# Fitting an antibody to the acidic and nonpolar face of a GyrI-like protein

This site posed a problem of mixed chemistry. On a GyrI-like domain-containing protein from Bacteroidota, a largely helical surface placed acidic side chains beside prolines and aliphatic residues. An antibody Fv had to cover the nonpolar parts without leaving neighbouring charges stranded. All structures here were computed rather than measured, so every effect on binding is a prediction.

Target sequence: MANYKAVISENAEKPYAALRREVAQQEIPNEIPPLVDVLLNLLQEANIKPNGECFFRYISCSNDGQMVIEAGFPVEKVDLKSEIIQFGSFPEGKYLSVIHDGDYGNLIEAHKYLENYAKTNNLTLDESKTESGVVWGSRAEIYLTEPDLTPIEDWKTEVSFLLK

Starting Fv: VH: EVQLQQSGAELVKPGASVKLSCKASGYTFSNINIYWVKQRPGQGPEWIGEIYFDYGIAKFNEKFKSKATLTVDKSSSTAYIQLSSLTSEDSAVYYCSSRGYDWRKNKLEYYWGQGTTLTVSS VL: DVVMTQTPKFLLVSAGDRVTITCKASQSASLRFAWYQQKPGQSPKLLIYYDFVRYTGVPDRFTGSGYGTDFTFTISAVQAEDLAVYFCQQKSNSLLTFGGGTKLEIK

Folding the sequences together gives this model.
């Protein structure tokens, strides 16, 4: 069993810049991570500096398994329109989170743990179930380590869910 | 060092089925995706479908959904396409192509097989 | 269903010329475009992905640009070995679509 330790925290609104894709769940490993370097190049051209860790934010999942995901970085709030870059924010509120140690292939275990933790402790996740699928208020993986500079056993990833 | 080796040319009769192979070797990572592409002479490529090597889950271009079946054999690192109810319109070169992202190297790996010529004789 | 219109169909140029090829998609395809080179008798070779990112080993003379529905591929100074057919490709809504191709010939 993973040794997850759930934490509840109050977070301020956190602005970010991201690239958004719609992908099937099995496509995520090959389609989402490459967007990070693409986004960094776009931010450099726009003279926008990241001020926090790379994240993947899960926006929605349709009934047929298509997911809307953003790969992004926190940034200072900017007044810029872009057809390509999504400027958004993590909402102010309470977050339920864990730190996942090791290989990213096991991140689903952290997601399942938090879902079960919320259920067992009568916590309500910020999500809306629709006829076409589910939309999450905030569900994210924050990558605390650089994979090309860090041994796999030392990788750390925060998984964070917004509560109602 | 990475190679996609496709099976040899096929000459088949209308109405038959054929199974073409694509053997992947030299990869040092998982999560590879195999695309299948049809190309007739003087024409652009057409995407037939793709299969996720680790999951065995396939997606198809609607045009080819009833024509093609995609499978993988992970133990031999080989992907297959089976084409059924062959007609002269199925005569083409069939390519496999692989795509995978190596998280540790922050690198996209993208390769093509040499192609398999299929001729459906009248 | 994404329809791709690639232009021109043919180009005849001299070595050193600048070449421009365009693809127009029927839907927005930003960060979903790739460009391929196919030399005679060979399989396609990836040159550009995510609209503008050069694949490993691809020379600087090859560039991609564009956004929305309009995408451009440029060879800044054509060399004799660039004789090939060039294809755009996009992936959206789990569908892959190729352009019809541009045959590049060099005098």
């Amino acid at each position: 069993m993973a040794n997850y330790k759930a934490v509840i925290s109050e977070n301020a609104e956190k602005p970010y810049a991201a690239l958004r894709r719609e992908v099937a769940q099995q496509e995520i490993p090959n389609e989402i991570p490459p967007l990070v370097d693409v986004l960094l190049n776009l931010l450099q051209e726009a003279n926008i500096k990241p001020n926090g860790e790379c994240f993947f934010r899960y926006i929605s999942c349709s009934n047929d398994g298509q997911m809307v995901i953003e790969a992004g970085f926190p940034v200072e709030k900017v007044d810029l329109k872009s057809e390509i870059i999504q400027f958004g924010s993590f909402p102010e509120g309470k977050y339920l989170s864990v730190i996942h140690d090791g290989d990213y292939g096991n991140l689903i275990e952290a997601h399942k743990y938090l879902e079960n933790y919320a259920k067992t402790n009568n916590l309500t996740l910020d999500e809306s179930k629709t006829e076409s699928g589910v939309v999450w208020g905030s569900r994210a993986e924050i990558y605390l380590t650089e994979p090309d500079l860090t041994p796999i056993e030392d990788w750390k990833t925060e998984v964070s869910f917004l509560l109602k | 060092e990475v190679q996609l080796q496709q099976s040899g040319a096929e000459l088949v009769k209308p109405g038959a089925s054929v199974k073409l192979s694509c053997k992947a070797s030299g990869y040092t990572f998982s999560n590879i995706n195999i695309y299948w592409v049809k190309q007739r002479p003087g024409q652009g490529p057409e995407w037939i479908g793709e299969i996720y090597f680790d999951y065995g889950i396939a997606k198809f271009n609607e045009k080819f959904k009833s024509k093609a079946t995609l499978t993988v054999d992970k133990s031999s690192s080989t992907a297959y396409i089976q084409l059924s109810s062959l007609t002269s319109e199925d005569s083409a070169v069939y390519y496999c192509s692989s795509r995978g992202y190596d998280w540790r190297k922050n690198k996209l790996e993208y390769y093509w097989g040499q192609g398999t010529t299929l001729t459906v004789s009248s | 269903d994404v329809v791709m219109t690639q232009t021109p169909k043919f180009l005849l140029v001299s070595a050193g010329d600048r070449v421009t090829i365009t693809c127009k998609a029927s839907q927005s395809a930003s960060l979903r475009f790739a460009w391929y080179q196919q030399k005679p008798g060979q399989s396609p070779k990836l040159l550009i992905y995510y609209d503008f990112v050069r694949y490993t080993g691809v020379p600087d003379r090859f560039t991609g640009s564009g956004y929305g529905t309009d995408f451009t591929f440029t060879i800044s100074a054509v060399q004799a070995e660039d004789l090939a057919v060039y294809f755009c490709q996009q992936k959206s809504n789990s569908l892959l679509t190729f352009g019809g191709g541009t045959k590049l010939e060099i005098k």

The prefixes H: and L: mark the antibody's heavy and light chains, and unprefixed residues belong to the target. Numbering is sequential along each chain. Each mutant was compared with the parent, the best design up to that point.

## H:N33E

H:Asn33 in CDR-H1 only grazed Asn30. The predicted consequence of H:N33E for complex formation was a gain, and this mutant became the parent. The contacts did not explain why: the glutamate lay near the like-charged Glu31, and H:Tyr52 lost its hydrogen bond to Glu27.

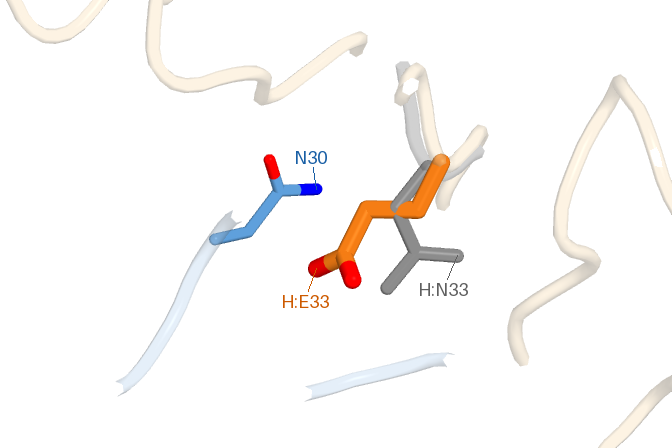
H:N33E beside Asn30, with the old side chain gray, the new one orange and target residues blue. In every panel, a dashed line is a polar contact in that particular model; the discussion ignores those that don't recur across predictions.

## L:S30A

L:Ser30 in CDR-L1 rested against Ile84. Per the model, L:S30A probably impaired recognition of the target. Alanine made no lasting contact, and new polar interactions from L:Tyr50 and L:Lys91 did not compensate. The serine may have helped position this loop against Ile84.

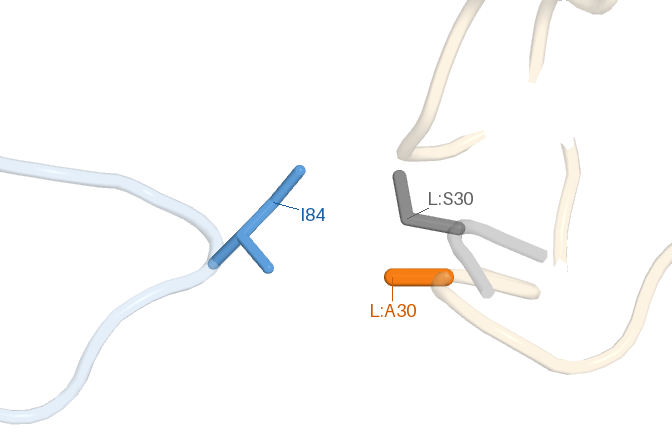
L:S30A shown with Ile84.

## L:F52L

L:Phe52 in CDR-L2 packed against Val38 and Leu42. Following L:F52L, predicted binding was reduced. Leucine merely brushed Leu42, and contacts gained elsewhere did not offset this. The larger ring probably spanned helical side chains that leucine could not.

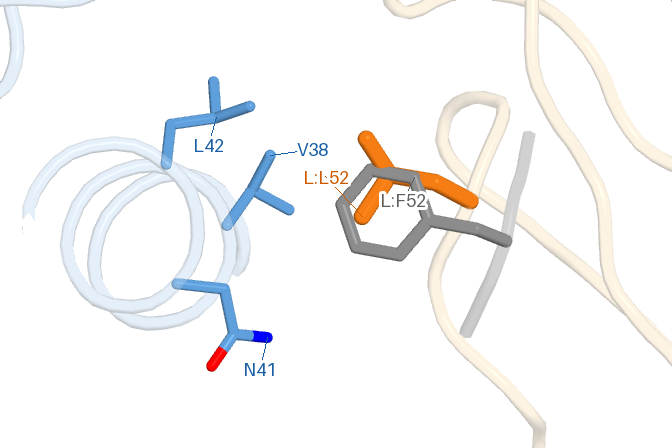
L:F52L shown with Val38, Asn41 and Leu42.

## H:I57T and L:Y50Q

H:Ile57 in CDR-H2 leaned on Gln26, while L:Tyr50 in CDR-L2 covered Pro34, Leu35 and Val38. With both changes, predicted binding moved sharply downward, and no reliable pose emerged. Removing a ring from that nonpolar patch was a plausible cause, but neither change was tested alone.

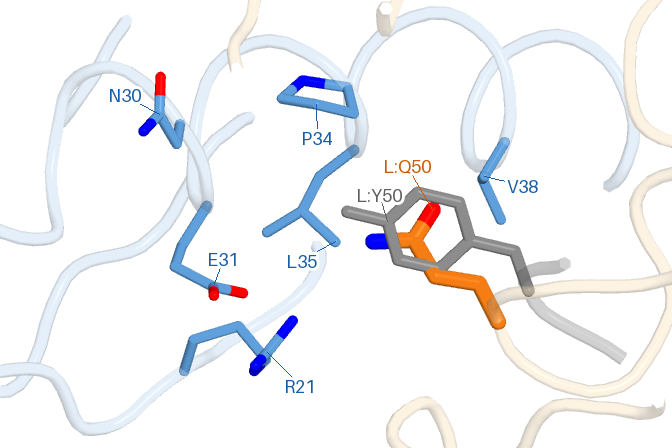
L:Y50Q shown with Arg21, Asn30, Glu31, Pro34, Leu35 and Val38.

## H:R99L and H:W103V

In CDR-H3, H:Arg99 formed a salt bridge with Glu31 and a hydrogen bond to the Asn30 backbone. H:Trp103 packed against Pro29, Pro33 and Tyr104 and hydrogen-bonded to the Pro29 backbone. Modelled binding improved after the two changes, and both were carried forward.

H:Leu99 only skimmed Asn30, H:Val103 met Pro147, and L:Phe52 gained contact with Asn41. Smaller side chains may have let the loop settle differently, though the credit could not be divided.

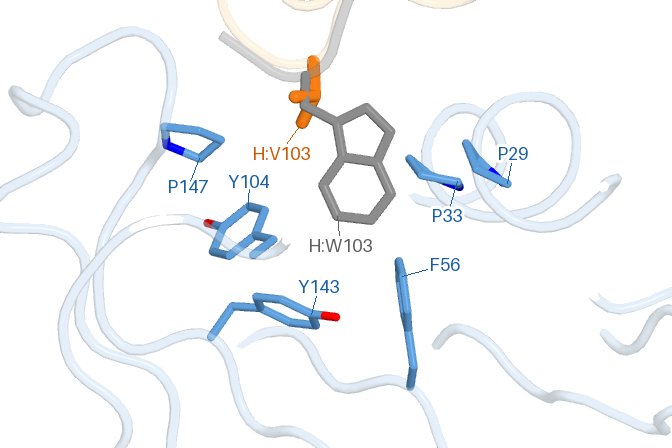
H:W103V shown with Pro29, Pro33, Phe56, Tyr104, Tyr143 and Pro147.

## L:S30P and L:V53Y

L:Ser30 lay against Ile84, and L:Val53 in CDR-L2 just reached Val38. The predicted result of this pair was a large loss, with the complex too uncertain to interpret. Proline may have distorted CDR-L1, or tyrosine may have crowded the helix.

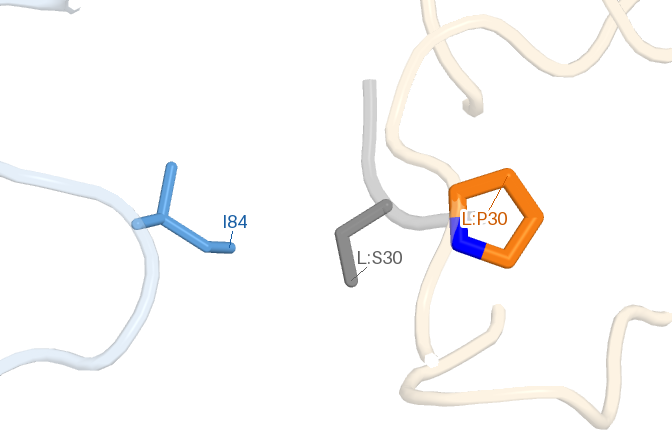
L:S30P shown with Ile84, with the mutant overlaid on the parent's pose.

## H:Y55N

H:Tyr55 in CDR-H2 packed against Gln26. In the model, H:Y55N probably left recognition intact, and the parent was retained. Asparagine had no persistent partner; some packing disappeared elsewhere, while L:Tyr50 gained a hydrogen bond to the Glu31 backbone. The ring at H:55 appeared dispensable.

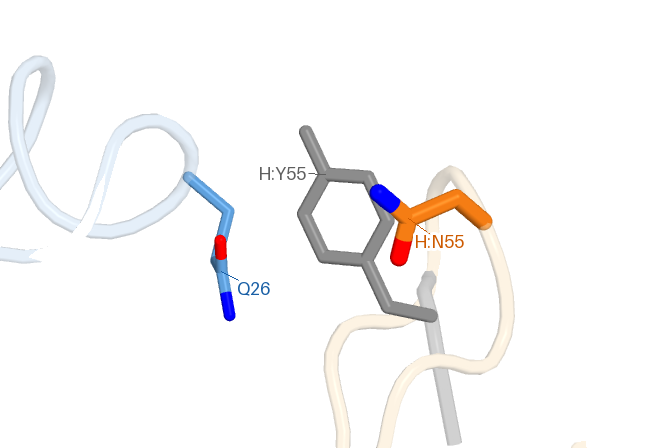
H:Y55N shown with Gln26.

## L:S30G and L:Y50W

These changes replaced the serine touching Ile84 and the tyrosine over Pro34, Leu35 and Val38. Afterwards, predicted binding was greatly reduced, and the model found no dependable arrangement. Glycine could have loosened CDR-L1, and tryptophan could have been too bulky, but their effects were inseparable.

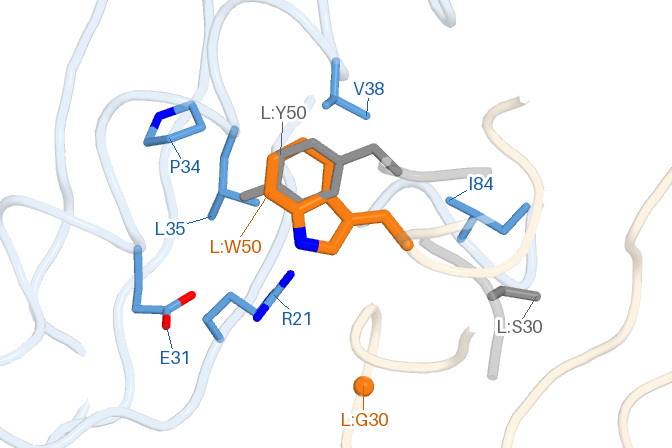
L:Y50W and L:S30G shown with Arg21, Glu31, Pro34, Leu35, Val38 and Ile84.

## H:K59I and L:L31I

H:Lys59 in CDR-H2 formed a salt bridge with Glu27. L:Leu31 in CDR-L1 sat among Leu19, Val38 and Ile84, its backbone hydrogen-bonded to Arg21. For this mutant, the predicted direction of binding was steeply downward.

H:Ile59 scarcely reached Gln26, although L:Lys91 took up a bridge to Glu27. L:Ile31 kept its other partners but lost Leu19, and L:Ser30 left Ile84. Either the missing charge or the altered branching could have been responsible.

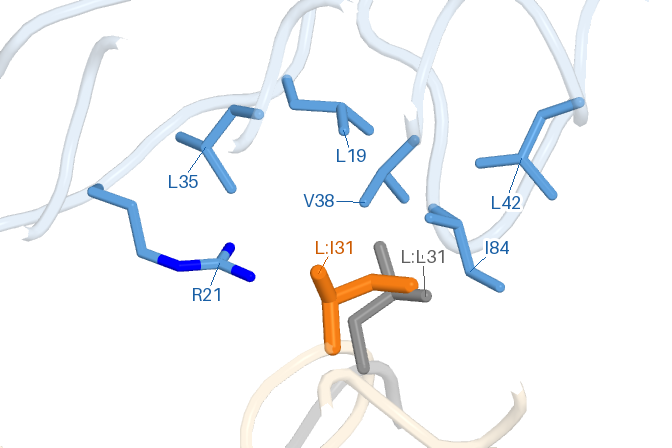
L:L31I shown with Leu19, Arg21, Leu35, Val38, Leu42 and Ile84.

## H:Y101W and L:L31S

H:Tyr101 in CDR-H3 covered Pro33 and Pro34, with a backbone hydrogen bond to Asn30. L:Leu31 occupied the Leu19, Val38 and Ile84 patch. Computed binding deteriorated severely after these changes.

Tryptophan preserved the tyrosine's contacts, whereas serine only grazed Arg21. This pointed to lost nonpolar packing at L:31, without proving it. A new salt bridge from L:Arg32 to Glu31 did not rescue the mutant.

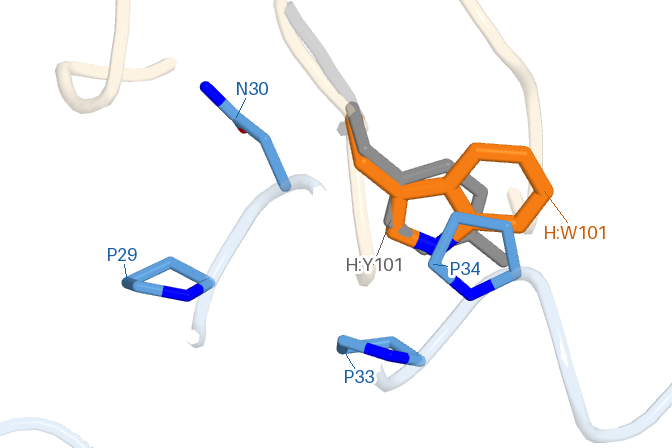
H:Y101W shown with Pro29, Asn30, Pro33 and Pro34.

## L:Y50Q and L:V53M

L:Tyr50 lay across Pro34, Leu35 and Val38, with L:Val53 at the edge of Val38. Changing both brought a large predicted loss in complex formation, and no trustworthy pose. Glutamine at L:50 had now accompanied this outcome with different partner changes, strengthening the suspicion that it covered the patch poorly.

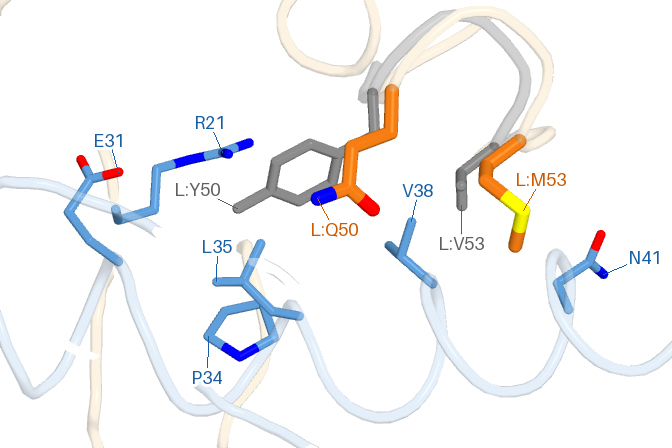
L:Y50Q and L:V53M shown with Arg21, Glu31, Pro34, Leu35, Val38 and Asn41, with the mutant overlaid on the parent's pose.

## H:G100N

H:Gly100 in CDR-H3 made marginal contact with Asn30. Per the model, H:G100N probably preserved recognition, and it was not adopted. Asparagine's contact was equally marginal, suggesting room for a side chain but little for it to do.

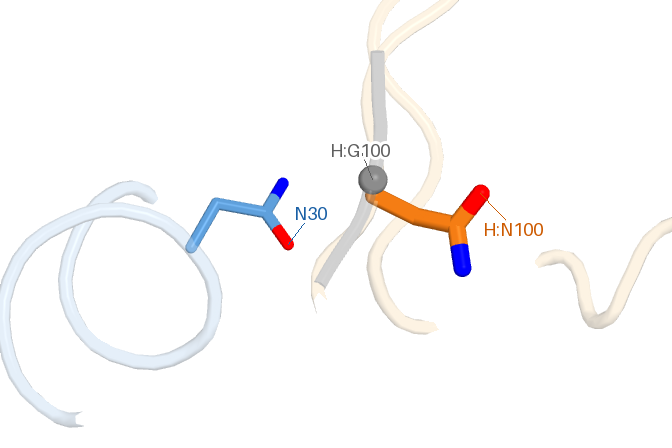
H:G100N shown with Asn30.

## H:I57L and L:S94K

H:Ile57 by now only brushed Gln26, and L:Ser94 in CDR-L3 had no regular partner. Following these changes, predicted binding was essentially unaltered, so the parent stood. Leucine likewise brushed Gln26 and lysine found no partner, while L:Phe52 lost Asn41. Both changed positions seemed peripheral.

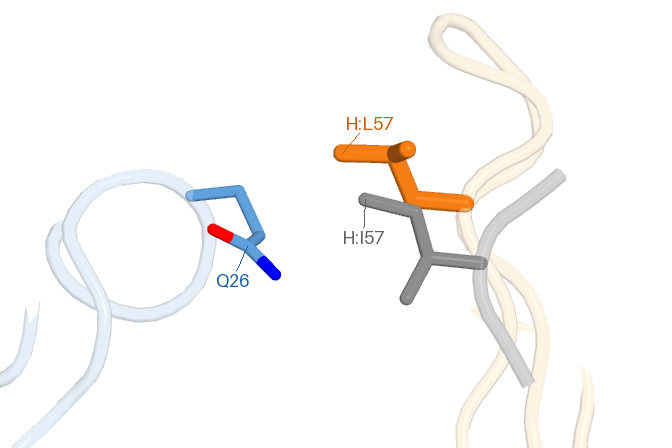
H:I57L shown with Gln26.

## H:Y101T

H:Tyr101 packed on Pro33 and Pro34 and bonded through its backbone to Asn30. With H:Y101T, predicted binding turned sharply downward. Threonine kept Pro34 and added a hydrogen bond to Asn30, but lost Pro33. Contacts from H:Asn31 to Asn30 and from H:Val103 to Pro147 also disappeared.

Aromatic faces pack well against proline rings, and tryptophan here had retained both prolines. The new hydrogen bonding probably could not replace that coverage.

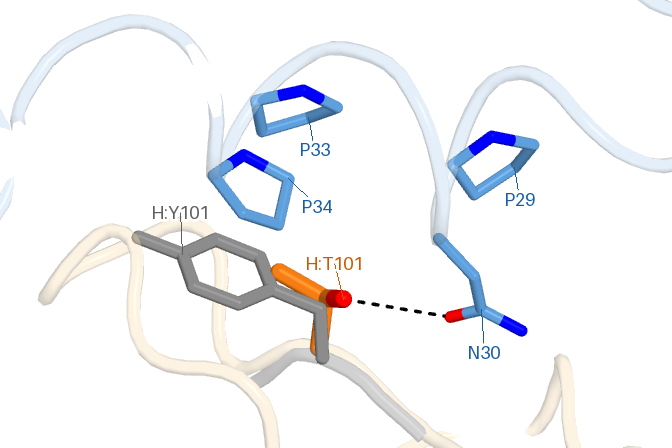
H:Y101T shown with Pro29, Asn30, Pro33 and Pro34.

## H:Y52F

H:Tyr52 in CDR-H2 rested on Gln26 and Glu27. Modelled binding remained comparable after H:Y52F, and the parent was kept. Phenylalanine held the same packing, though L:Phe52 lost Asn41. The hydroxyl, whose bond to Glu27 had already gone, apparently added little.

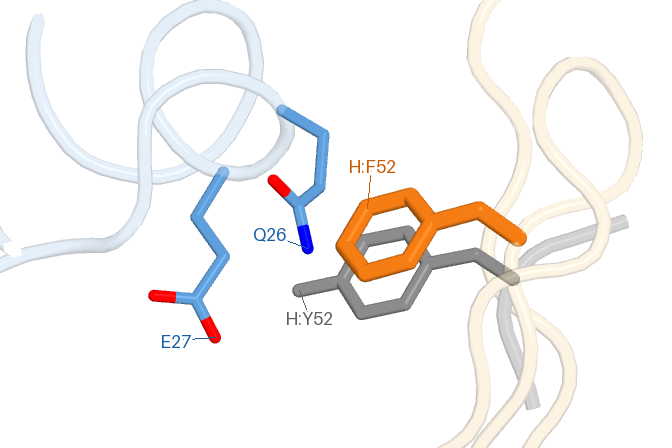
H:Y52F shown with Gln26 and Glu27.

## H:N106R

H:Asn106 in CDR-H3 hydrogen-bonded to Asp37 and touched Asp148. The predicted consequence of H:N106R was a gain in binding, and the change was kept. Arginine formed salt bridges with Asp37, Glu146 and Asp148. Its length and positive charge likely suited an acidic cluster that neutral asparagine had only partly engaged.

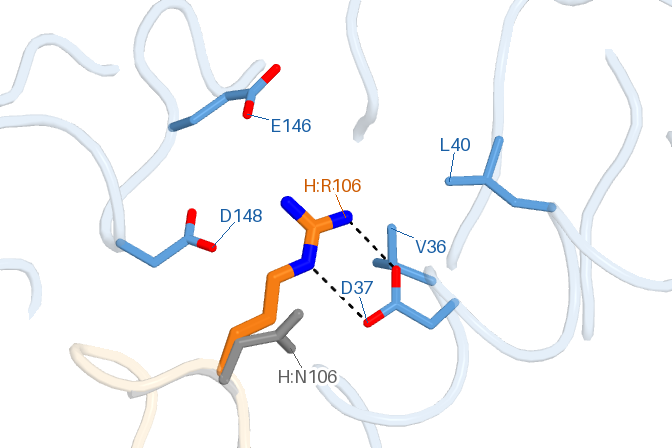
H:N106R shown with Val36, Asp37, Leu40, Glu146 and Asp148.

## The final design and what the predictions favored

The best design combined H:N33E, H:R99L, H:W103V and H:N106R. It was predicted to bind far better than the starting Fv, with a confidently modelled interface.

Final Fv: VH: EVQLQQSGAELVKPGASVKLSCKASGYTFSNIEIYWVKQRPGQGPEWIGEIYFDYGIAKFNEKFKSKATLTVDKSSSTAYIQLSSLTSEDSAVYYCSSLGYDVRKRKLEYYWGQGTTLTVSS VL: DVVMTQTPKFLLVSAGDRVTITCKASQSASLRFAWYQQKPGQSPKLLIYYDFVRYTGVPDRFTGSGYGTDFTFTISAVQAEDLAVYFCQQKSNSLLTFGGGTKLEIK

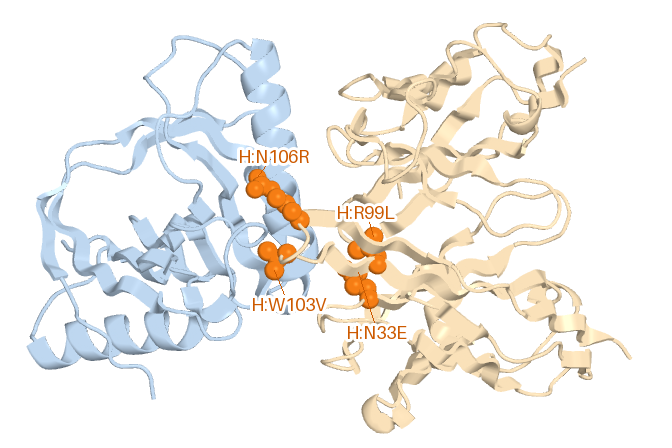
The whole final complex, with the target pale blue, the binder pale orange and side chains differing from the start as orange spheres.

The predictions favored aromatic cover for the nonpolar helical surface: H:Tyr101 over Pro33 and Pro34, and L:Phe52 over Val38 and Leu42. They also supported serine at L:30 beside Ile84. Keeping L:Tyr50 on Pro34, Leu35 and Val38, L:Leu31 among Leu19, Val38 and Ile84, and H:Lys59 at Glu27 looked prudent, although that evidence came only from paired changes.

Positive charge was favored at H:106, facing Asp37, Glu146 and Asp148, but not everywhere. Glutamate was preferred to asparagine at H:33 despite nearby Glu31, and the smaller H:Leu99 and H:Val103 together outperformed arginine and tryptophan. H:52, H:55, H:57, H:100 and L:94 tolerated the substitutions described as comparable. The main thing to avoid was shrinking the side chains at H:101 or L:52, or disturbing the light chain's nonpolar packing, because extra polar contacts elsewhere did not restore predicted binding.